# A nanobody against the copper chaperone CopZ

Target, CopZ from Sporomusa: MGPRYMIDNSKINFTLTVEGMTCEHCKNTVESKIIALYGVDSAVADLATKTLKVDFDPNCITLRDIMAAISEEGYSADL

Starting nanobody (VHH): DVQLVESGGGLVQPGGSLRLSCAASESIFRSYSMAWYRQGPGEQRELVAVIGITGSTHYADSVKGRFTISRDNAKNMVYLLMSNLRPEDTAVYYCNRKWRGPWGQGTQVTVSS

Predicted starting complex, target first:
Amino acid sequence: MGPRYMIDNSKINFTLTVEGMTCEHCKNTVESKIIALYGVDSAVADLATKTLKVDFDPNCITLRDIMAAISEEGYSADL
Amino acid sequence: DVQLVESGGGLVQPGGSLRLSCAASESIFRSYSMAWYRQGPGEQRELVAVIGITGSTHYADSVKGRFTISRDNAKNMVYLLMSNLRPEDTAVYYCNRKWRGPWGQGTQVTVSS
């Protein structure tokens, strides 16, 4: 996988609700999955609010793709 | 502009250890996942490890259990502790915000045969 040329500031910040994220292990699992995705700049989970705040490049990855990755780990992501 | 300076590479025997450092020029790096990549002779650059802004990590299968990525946000530093090094780990190692260019000069790691 080679590096993709960055075009401008094509970047979206979005907050998802993530059900099932109840402990530090769960939080770390979700964050680790999402930060590994191509096109994701950052992912911060918050157990108190059950949210995942993501910054991503919409030219590389979609919100739908991020939500699908969360589902692969057994959690439920909602807008 | 973002500047990243890699250091800590060198020549090491198989089974040895090295600690790579990545100095970031701007505090903006606290807002990004940071990654180490490597490129061996005649090979394409590959992802080695990622660390998120909260400390969560991801490793390539080839280095899992041997390498540890860490960060020190107060010093704008990212590290890669490499243990039990093998000849196939020989490469130029790069630090960057994931997939965002431009790339620095990197730091050469050579594991002697």
């Amino acid at each position: 996988m080679g590096p993709r040329y960055m075009i401008d500031n094509s970047k979206i910040n979005f907050t998802l609700t993530v059900e099932g994220m109840t402990c530090e292990h769960c939080k770390n699992t979700v964050e680790s999955k999402i930060i590994a995705l191509y096109g994701v700049d950052s992912a911060v989970a918050d157990l108190a609010t059950k949210t995942l705040k993501v910054d991503f490049d919409p030219n590389c990855i979609t919100l739908r793709d991020i939500m699908a990755a969360i589902s692969e780990e057994g959690y439920s992501a909602d807008l | 502009d973002v500047q990243l300076v890699e250091s800590g590479g060198g020549l090491v025997q198989p089974g040895g250890s090295l600690r790579l450092s990545c100095a970031a020029s701007e505090s903006i790096f606290r807002s990004y996942s940071m990654a180490w990549y490597r490129q061996g002779p005649g090979e394409q650059r590959e992802l080695v490890a990622v660390i998120g802004i909260t400390g969560s990590t991801h490793y390539a299968d080839s280095v899992k259990g041997r390498f540890t990525i860490s960060r020190d946000n107060a010093k704008n530093m990212v590290y890669l502790l490499m243990s039990n090094l093998r000849p196939e780990d020989t490469a130029v190692y790069y630090c960057n915000r994931k997939w965002r260019g431009p790339w620095g000069q990197g730091t050469q790691v050579t594991v002697s045969s």

The starting nanobody lay across a target helix bearing Glu31, Ser32, Ile35 and Ala36, the loop from Leu37 to Val40, and the strand from Asp41 to Val44. CDR2 met the helix and the strand's far end, CDR3 met the loop and Asp41, and CDR1 ran alongside the strand. Numbering is sequential along each chain and follows no antibody scheme.

All structures and outcomes here were computed, and none was measured. In each step, a script made replacements in the template, the best design so far, which changed only when a variant ranked higher.

## The CDRs around the target's loop and strand

Step 1, R97I, ranked lower than the starting design. The nanobody's Arg97 had only grazed target Met6, yet with isoleucine the complex could not be placed reliably. So faint a contact does not explain the loss; the arginine may have helped shape CDR3.

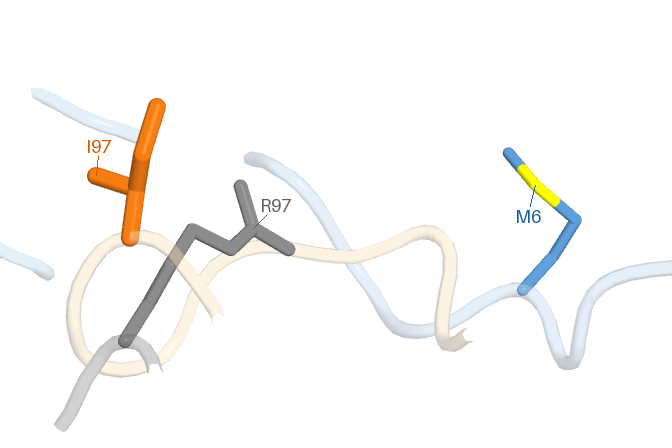
R97I near target Met6, with the old side chain in gray, the new one in orange and target residues in blue. In every panel, a dashed line is a polar contact in that particular model; a bond that most other predictions lack is treated as absent in the text.

With S33L/G52F in step 2, predicted binding was weaker and the pose uncertain. The nanobody's Ser33 had hydrogen-bonded to the backbone of target Asp41, partly through its own backbone, while Gly52 had brushed target Ile35. Either bulky newcomer could have pushed the backbones apart.

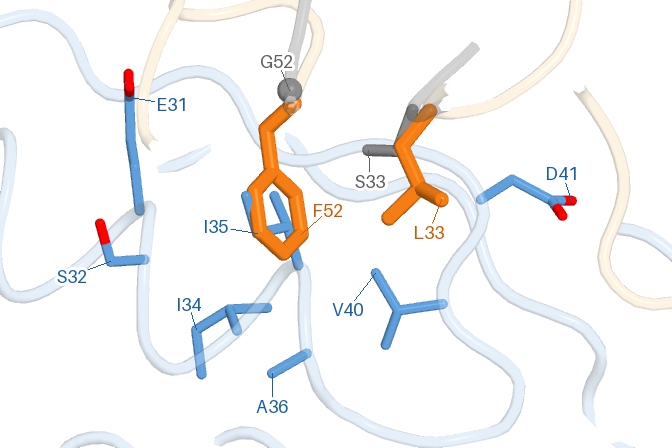
S33L/G52F laid onto the template's pose, with target Ile35, Val40 and Asp41.

Y32R/W99V underperformed in silico in step 3, yielding no dependable complex. In the template, Tyr32 had lightly touched target Lys11 and Asp41, and Trp99 had rested on target Tyr38 and Gly39. Valine may have been too short to cover that loop, or arginine unwelcome near a lysine.

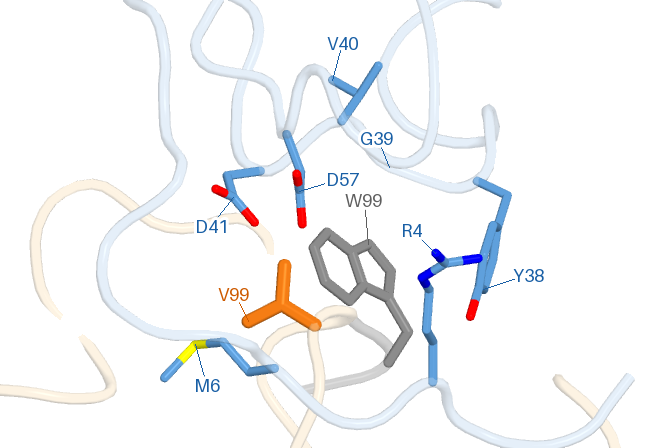
W99V laid onto the template's pose, with target Tyr38, Gly39 and Asp41.

The predicted effect of Y32I/R97S in step 4 was negative. The nanobody's Tyr32 and Arg97 had made only glancing contacts, the former with target Lys11 and Asp41 and the latter with Met6, but the variant had no settled pose. These contacts offered little explanation.

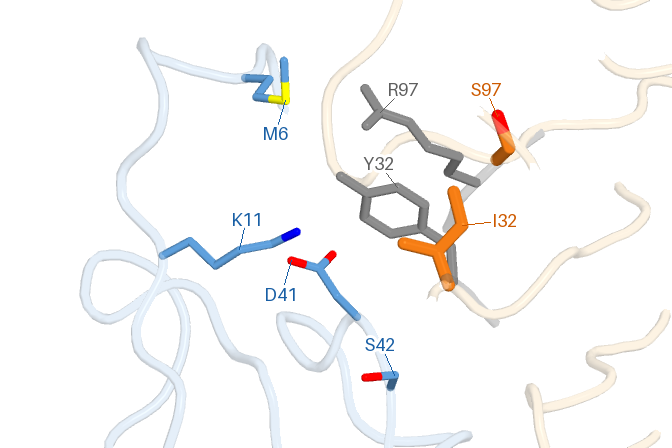
Y32I/R97S laid onto the template's pose, with target Met6, Lys11 and Asp41.

In step 5, F29L/R100G ranked lower, and its docking was unclear. The nanobody's Phe29 had no consistent target contact, whereas Arg100 had formed a salt bridge with target Asp41. Glycine removed that charge and could have loosened CDR3, although a structural cost at position 29 remained possible.

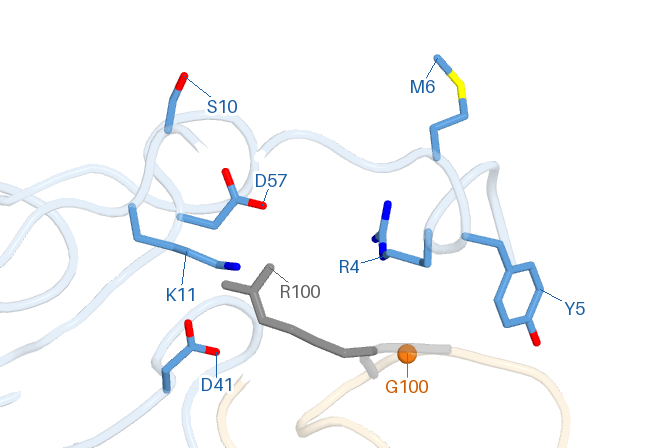
R100G, with target Ser10, Asp41 and Asp57.

## CDR2 on the helix, and the flanks of Asp41

Step 6 introduced V50I/H58S, for which predicted binding was weaker. The nanobody's Val50 had sat against target Ile35, and His58 against Ala36; the variant could not be positioned with confidence. Isoleucine might have crowded the helix, or serine left Ala36 uncovered.

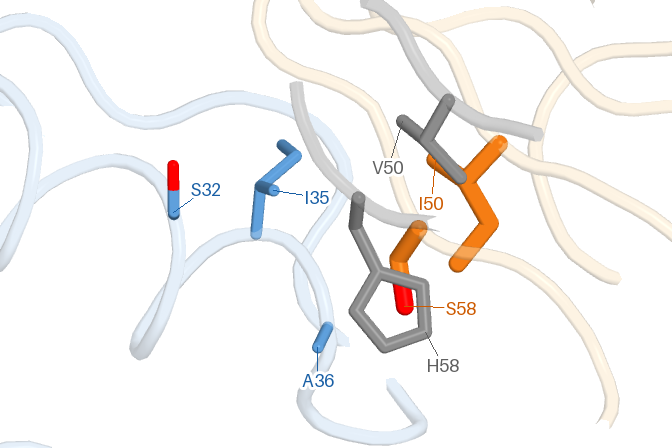
V50I/H58S, with target Ser32, Ile35 and Ala36.

T57S/R100S, in step 7, underperformed in silico and lacked a trustworthy pose. The nanobody's Thr57 had hydrogen-bonded to target Ser32 through its backbone, which serine could also do in principle. Loss of the salt bridge from Arg100 to target Asp41 was thus the likelier cause, though it was not isolated.

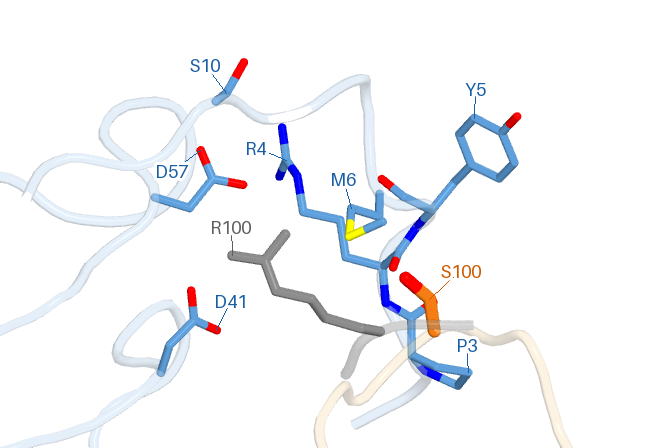
R100S laid onto the template's pose, with target Ser10, Asp41 and Asp57.

The predicted effect of S31N in step 8 was positive, and this variant became the template. The nanobody's Ser31 had skimmed target Ser42; asparagine also reached Lys11 and Asp41, all lightly. Elsewhere, the nanobody's Arg100 gained a hydrogen bond to the backbone of target Ser10, so the benefit may have come indirectly from a small adjustment of the loops.

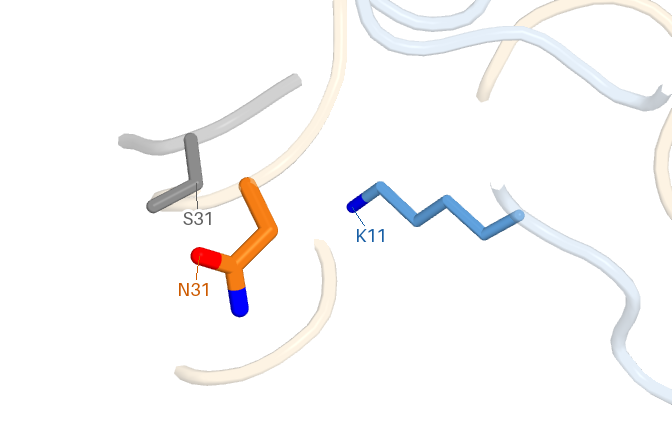
S31N, with target Lys11.

## CDR3 and its neighbors across the site

In step 9, V50Y/W99L ranked far lower than the Asn31 template and gave no reliable arrangement. The nanobody's Val50 had lain against target Ile35, and Trp99 against Tyr38. Tyrosine may have overfilled the space beside the helix, while leucine offered the target loop neither a flat ring nor a hydrogen-bonding side chain.

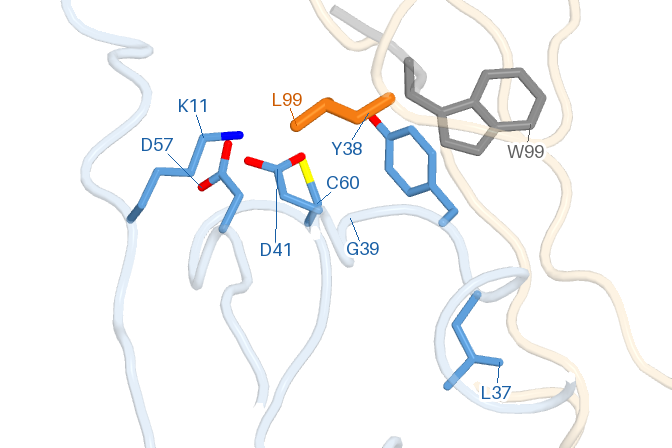
W99L, with target Tyr38, Gly39 and Asp41.

Predicted binding was much weaker for G52K/R100Y in step 10, with the pose unresolved. Lysine put a long, charged chain where the nanobody's Gly52 had just reached hydrophobic target Ile35. Tyrosine displaced the arginine that had bonded to the target's Ser10 backbone and paired with Asp41. Either could have been costly.

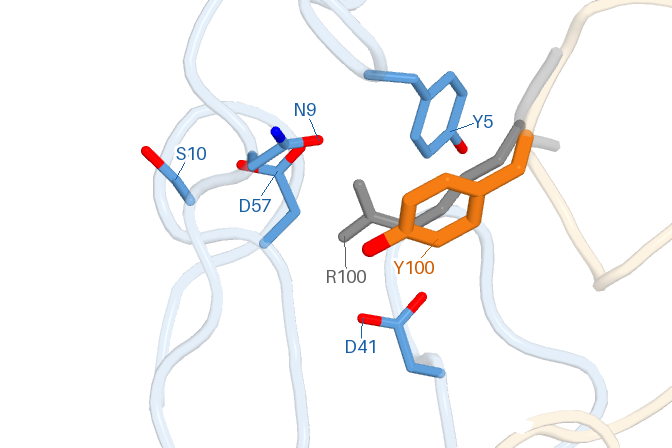
R100Y laid onto the template's pose, with target Ser10, Asp41 and Asp57.

N31S/W99H, in step 11, outperformed the template in silico by a wide margin and took its place. The pose shifted. Whereas the nanobody's Trp99 had leaned on target Tyr38, His99 nestled against Tyr38, Gly39, Val40, Asp41, Asp57 and Cys60, hydrogen-bonding to the Gly39 backbone and to Asp41. The restored Ser31 only brushed target Asp41 and Ser42. The nanobody's Tyr32 gained a hydrogen bond to target Lys11, and Arg100 now paired with Asp57 as well as Asp41.

Because N31S undid step 8, this design differed from the start only by W99H, which therefore accounted for its large predicted advantage over the start. The compact, polar imidazole probably fitted among backbone groups and carboxylates that the larger indole could not engage as well.

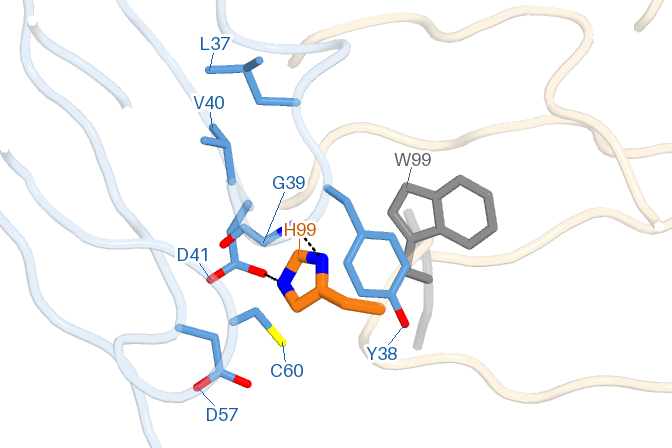
W99H, with target Tyr38, Gly39, Val40, Asp41, Asp57 and Cys60.

Step 12, V50L/K98F, had a strongly negative predicted effect relative to the His99 template, and no clear pose emerged. The nanobody's Lys98 had hydrogen-bonded to the backbone of target Ile35, Leu37 and Val40. An ammonium group suits the exposed carbonyls at a helix end, to which phenylalanine cannot donate a hydrogen bond. Leucine may also have disturbed the fit that Val50 had against target Ile35.

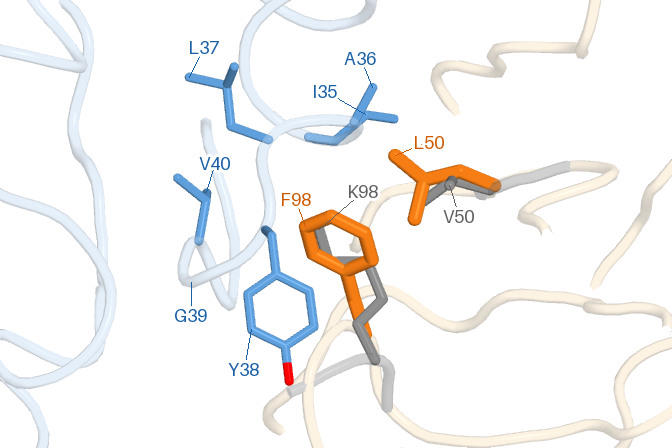
V50L/K98F laid onto the template's pose, with target Ile35, Leu37 and Val40.

G52Y/R100N ranked far lower in step 13, its placement in doubt. The nanobody's Arg100 had linked the target's Ser10 backbone, Asp41 and Asp57, a role for which asparagine lacks both reach and charge. Tyrosine also added a ring where Gly52 had grazed target Ile35, so the loss could not be assigned to one position.

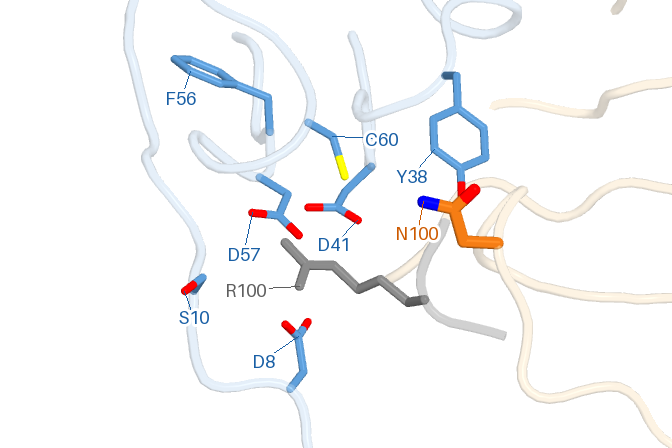
R100N laid onto the template's pose, with target Ser10, Asp41 and Asp57.

For F29L/S33Q in step 14, predicted binding was much weaker and the complex poorly defined. The nanobody's Phe29 had made no lasting target contact, but Ser33 had bonded closely to the backbone of target Asp41. Glutamine, though polar, may have been too long there. As in step 5, F29L could have contributed.

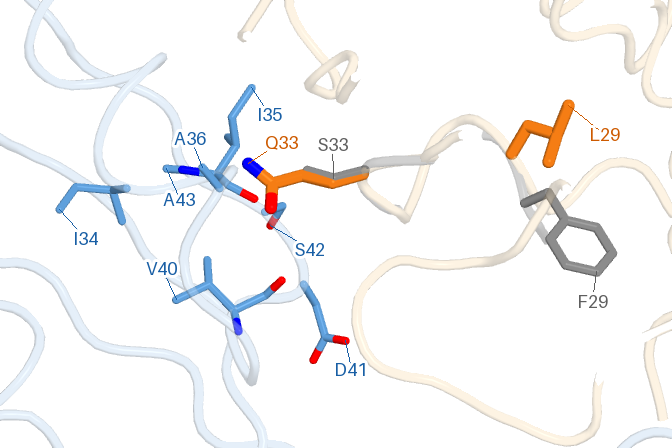
F29L/S33Q laid onto the template's pose, with target Ile35, Val40, Asp41 and Ser42.

Step 15 made R100F alone, which underperformed badly in silico and left no credible pose. The nanobody's arginine had packed against target Asp41, formed salt bridges with Asp41 and Asp57, and bonded to the Ser10 backbone. Phenylalanine kept bulk without charge or donors, suggesting that this acidic patch needed a long, cationic partner. That reading also fitted the variants carrying glycine, serine, tyrosine or asparagine here.

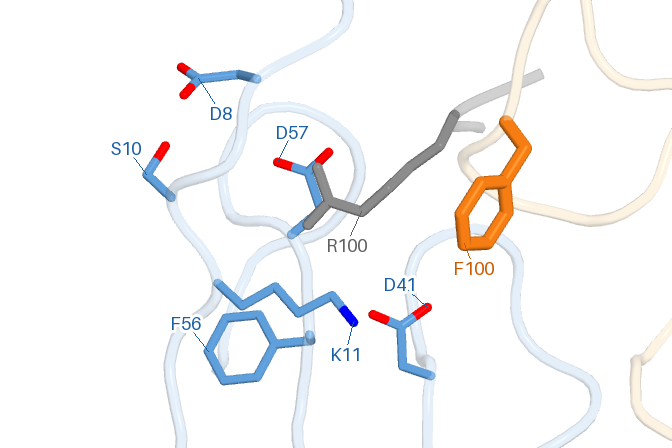
R100F, with target Ser10, Asp41 and Asp57.

## CDR1 and CDR2 along the strand and helix

S31Q left predicted binding essentially unchanged in step 16 and was not kept. Like the nanobody's Ser31, glutamine only skimmed target Asp41 and Ser42. This peripheral position seemed to accept polar side chains of several lengths, with the earlier asparagine gain probably depending on its context.

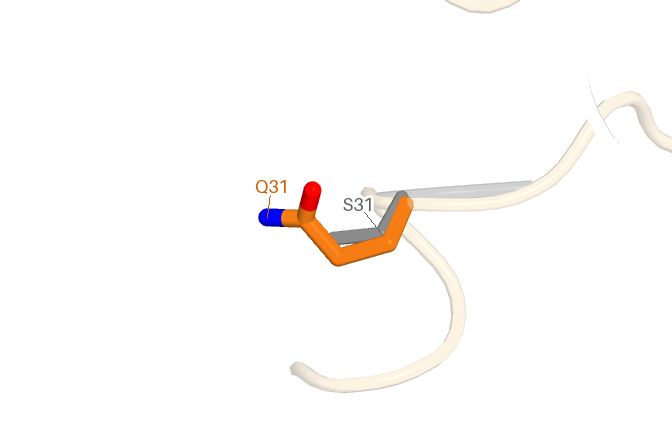
S31Q, with no target residue close enough to be drawn.

In step 17, H58F ranked about level with the template, which stayed. Phenylalanine covered target Ala36 as the nanobody's histidine had, suggesting that either ring could serve. The nanobody's Lys98 lost its hydrogen bond to the target's Leu37 backbone without an evident penalty.

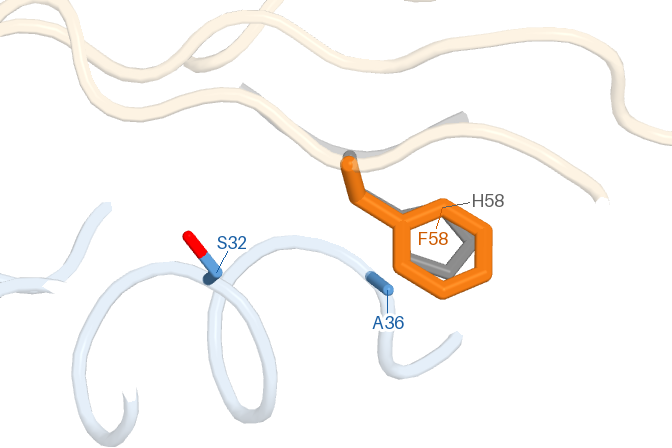
H58F, with target Ser32 and Ala36.

The predicted effect of T54S in step 18 was neutral, and threonine was retained. The nanobody's Thr54 had hydrogen-bonded to target Glu31 and packed against Glu31 and Val44. Serine kept the bond but lost the packing, so the methyl group appeared dispensable.

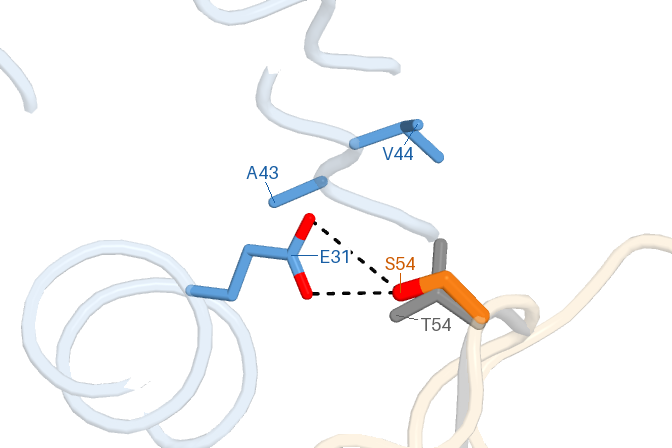
T54S, with target Glu31, Ala43 and Val44.

## What CopZ asked of a binder

The best design came from step 11 and carried W99H as its only net replacement. It ranked far higher than the start, with a confidently predicted interface.

Final nanobody: DVQLVESGGGLVQPGGSLRLSCAASESIFRSYSMAWYRQGPGEQRELVAVIGITGSTHYADSVKGRFTISRDNAKNMVYLLMSNLRPEDTAVYYCNRKHRGPWGQGTQVTVSS

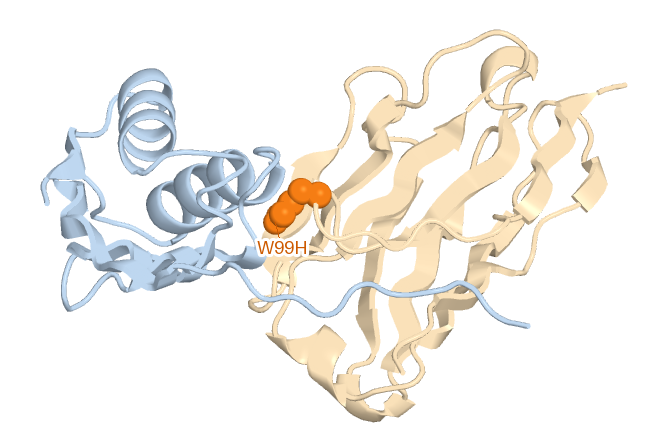
The final complex, with the target in pale blue, the nanobody in pale orange and the side chain that differs from the start as orange spheres.

The predictions favored a polar, positively charged CDR3 around the target's loop and acidic patch. Single changes supported a compact, hydrogen-bonding histidine at nanobody position 99, facing target Gly39 and Asp41, and arginine at 100, spanning Asp41, Asp57 and the Ser10 backbone. Lysine at 98 appeared to suit the backbone at the helix end, although it was changed only in a pair. Arg97 was also preferred despite its slight contact.

Elsewhere, the favored design had a small Ser33 against the target's Asp41 backbone and Tyr32 bonded to target Lys11. Its CDR2 supplied hydrophobic Val50 on target Ile35 and Ile53 on Ser42 and Val44, hydroxyls at 54 and 56 for Glu31, the Thr57 backbone for Ser32, and a ring at 58 over Ala36. Nanobody positions 31, 54 and 58 tolerated conservative replacements.

The predictions argued against removing the charge at nanobody position 100 or putting isoleucine at 97. Less certainly, because these changes came in pairs, they also disfavored larger side chains at 33, 50 and 52, phenylalanine at 98 and aliphatic residues at 99.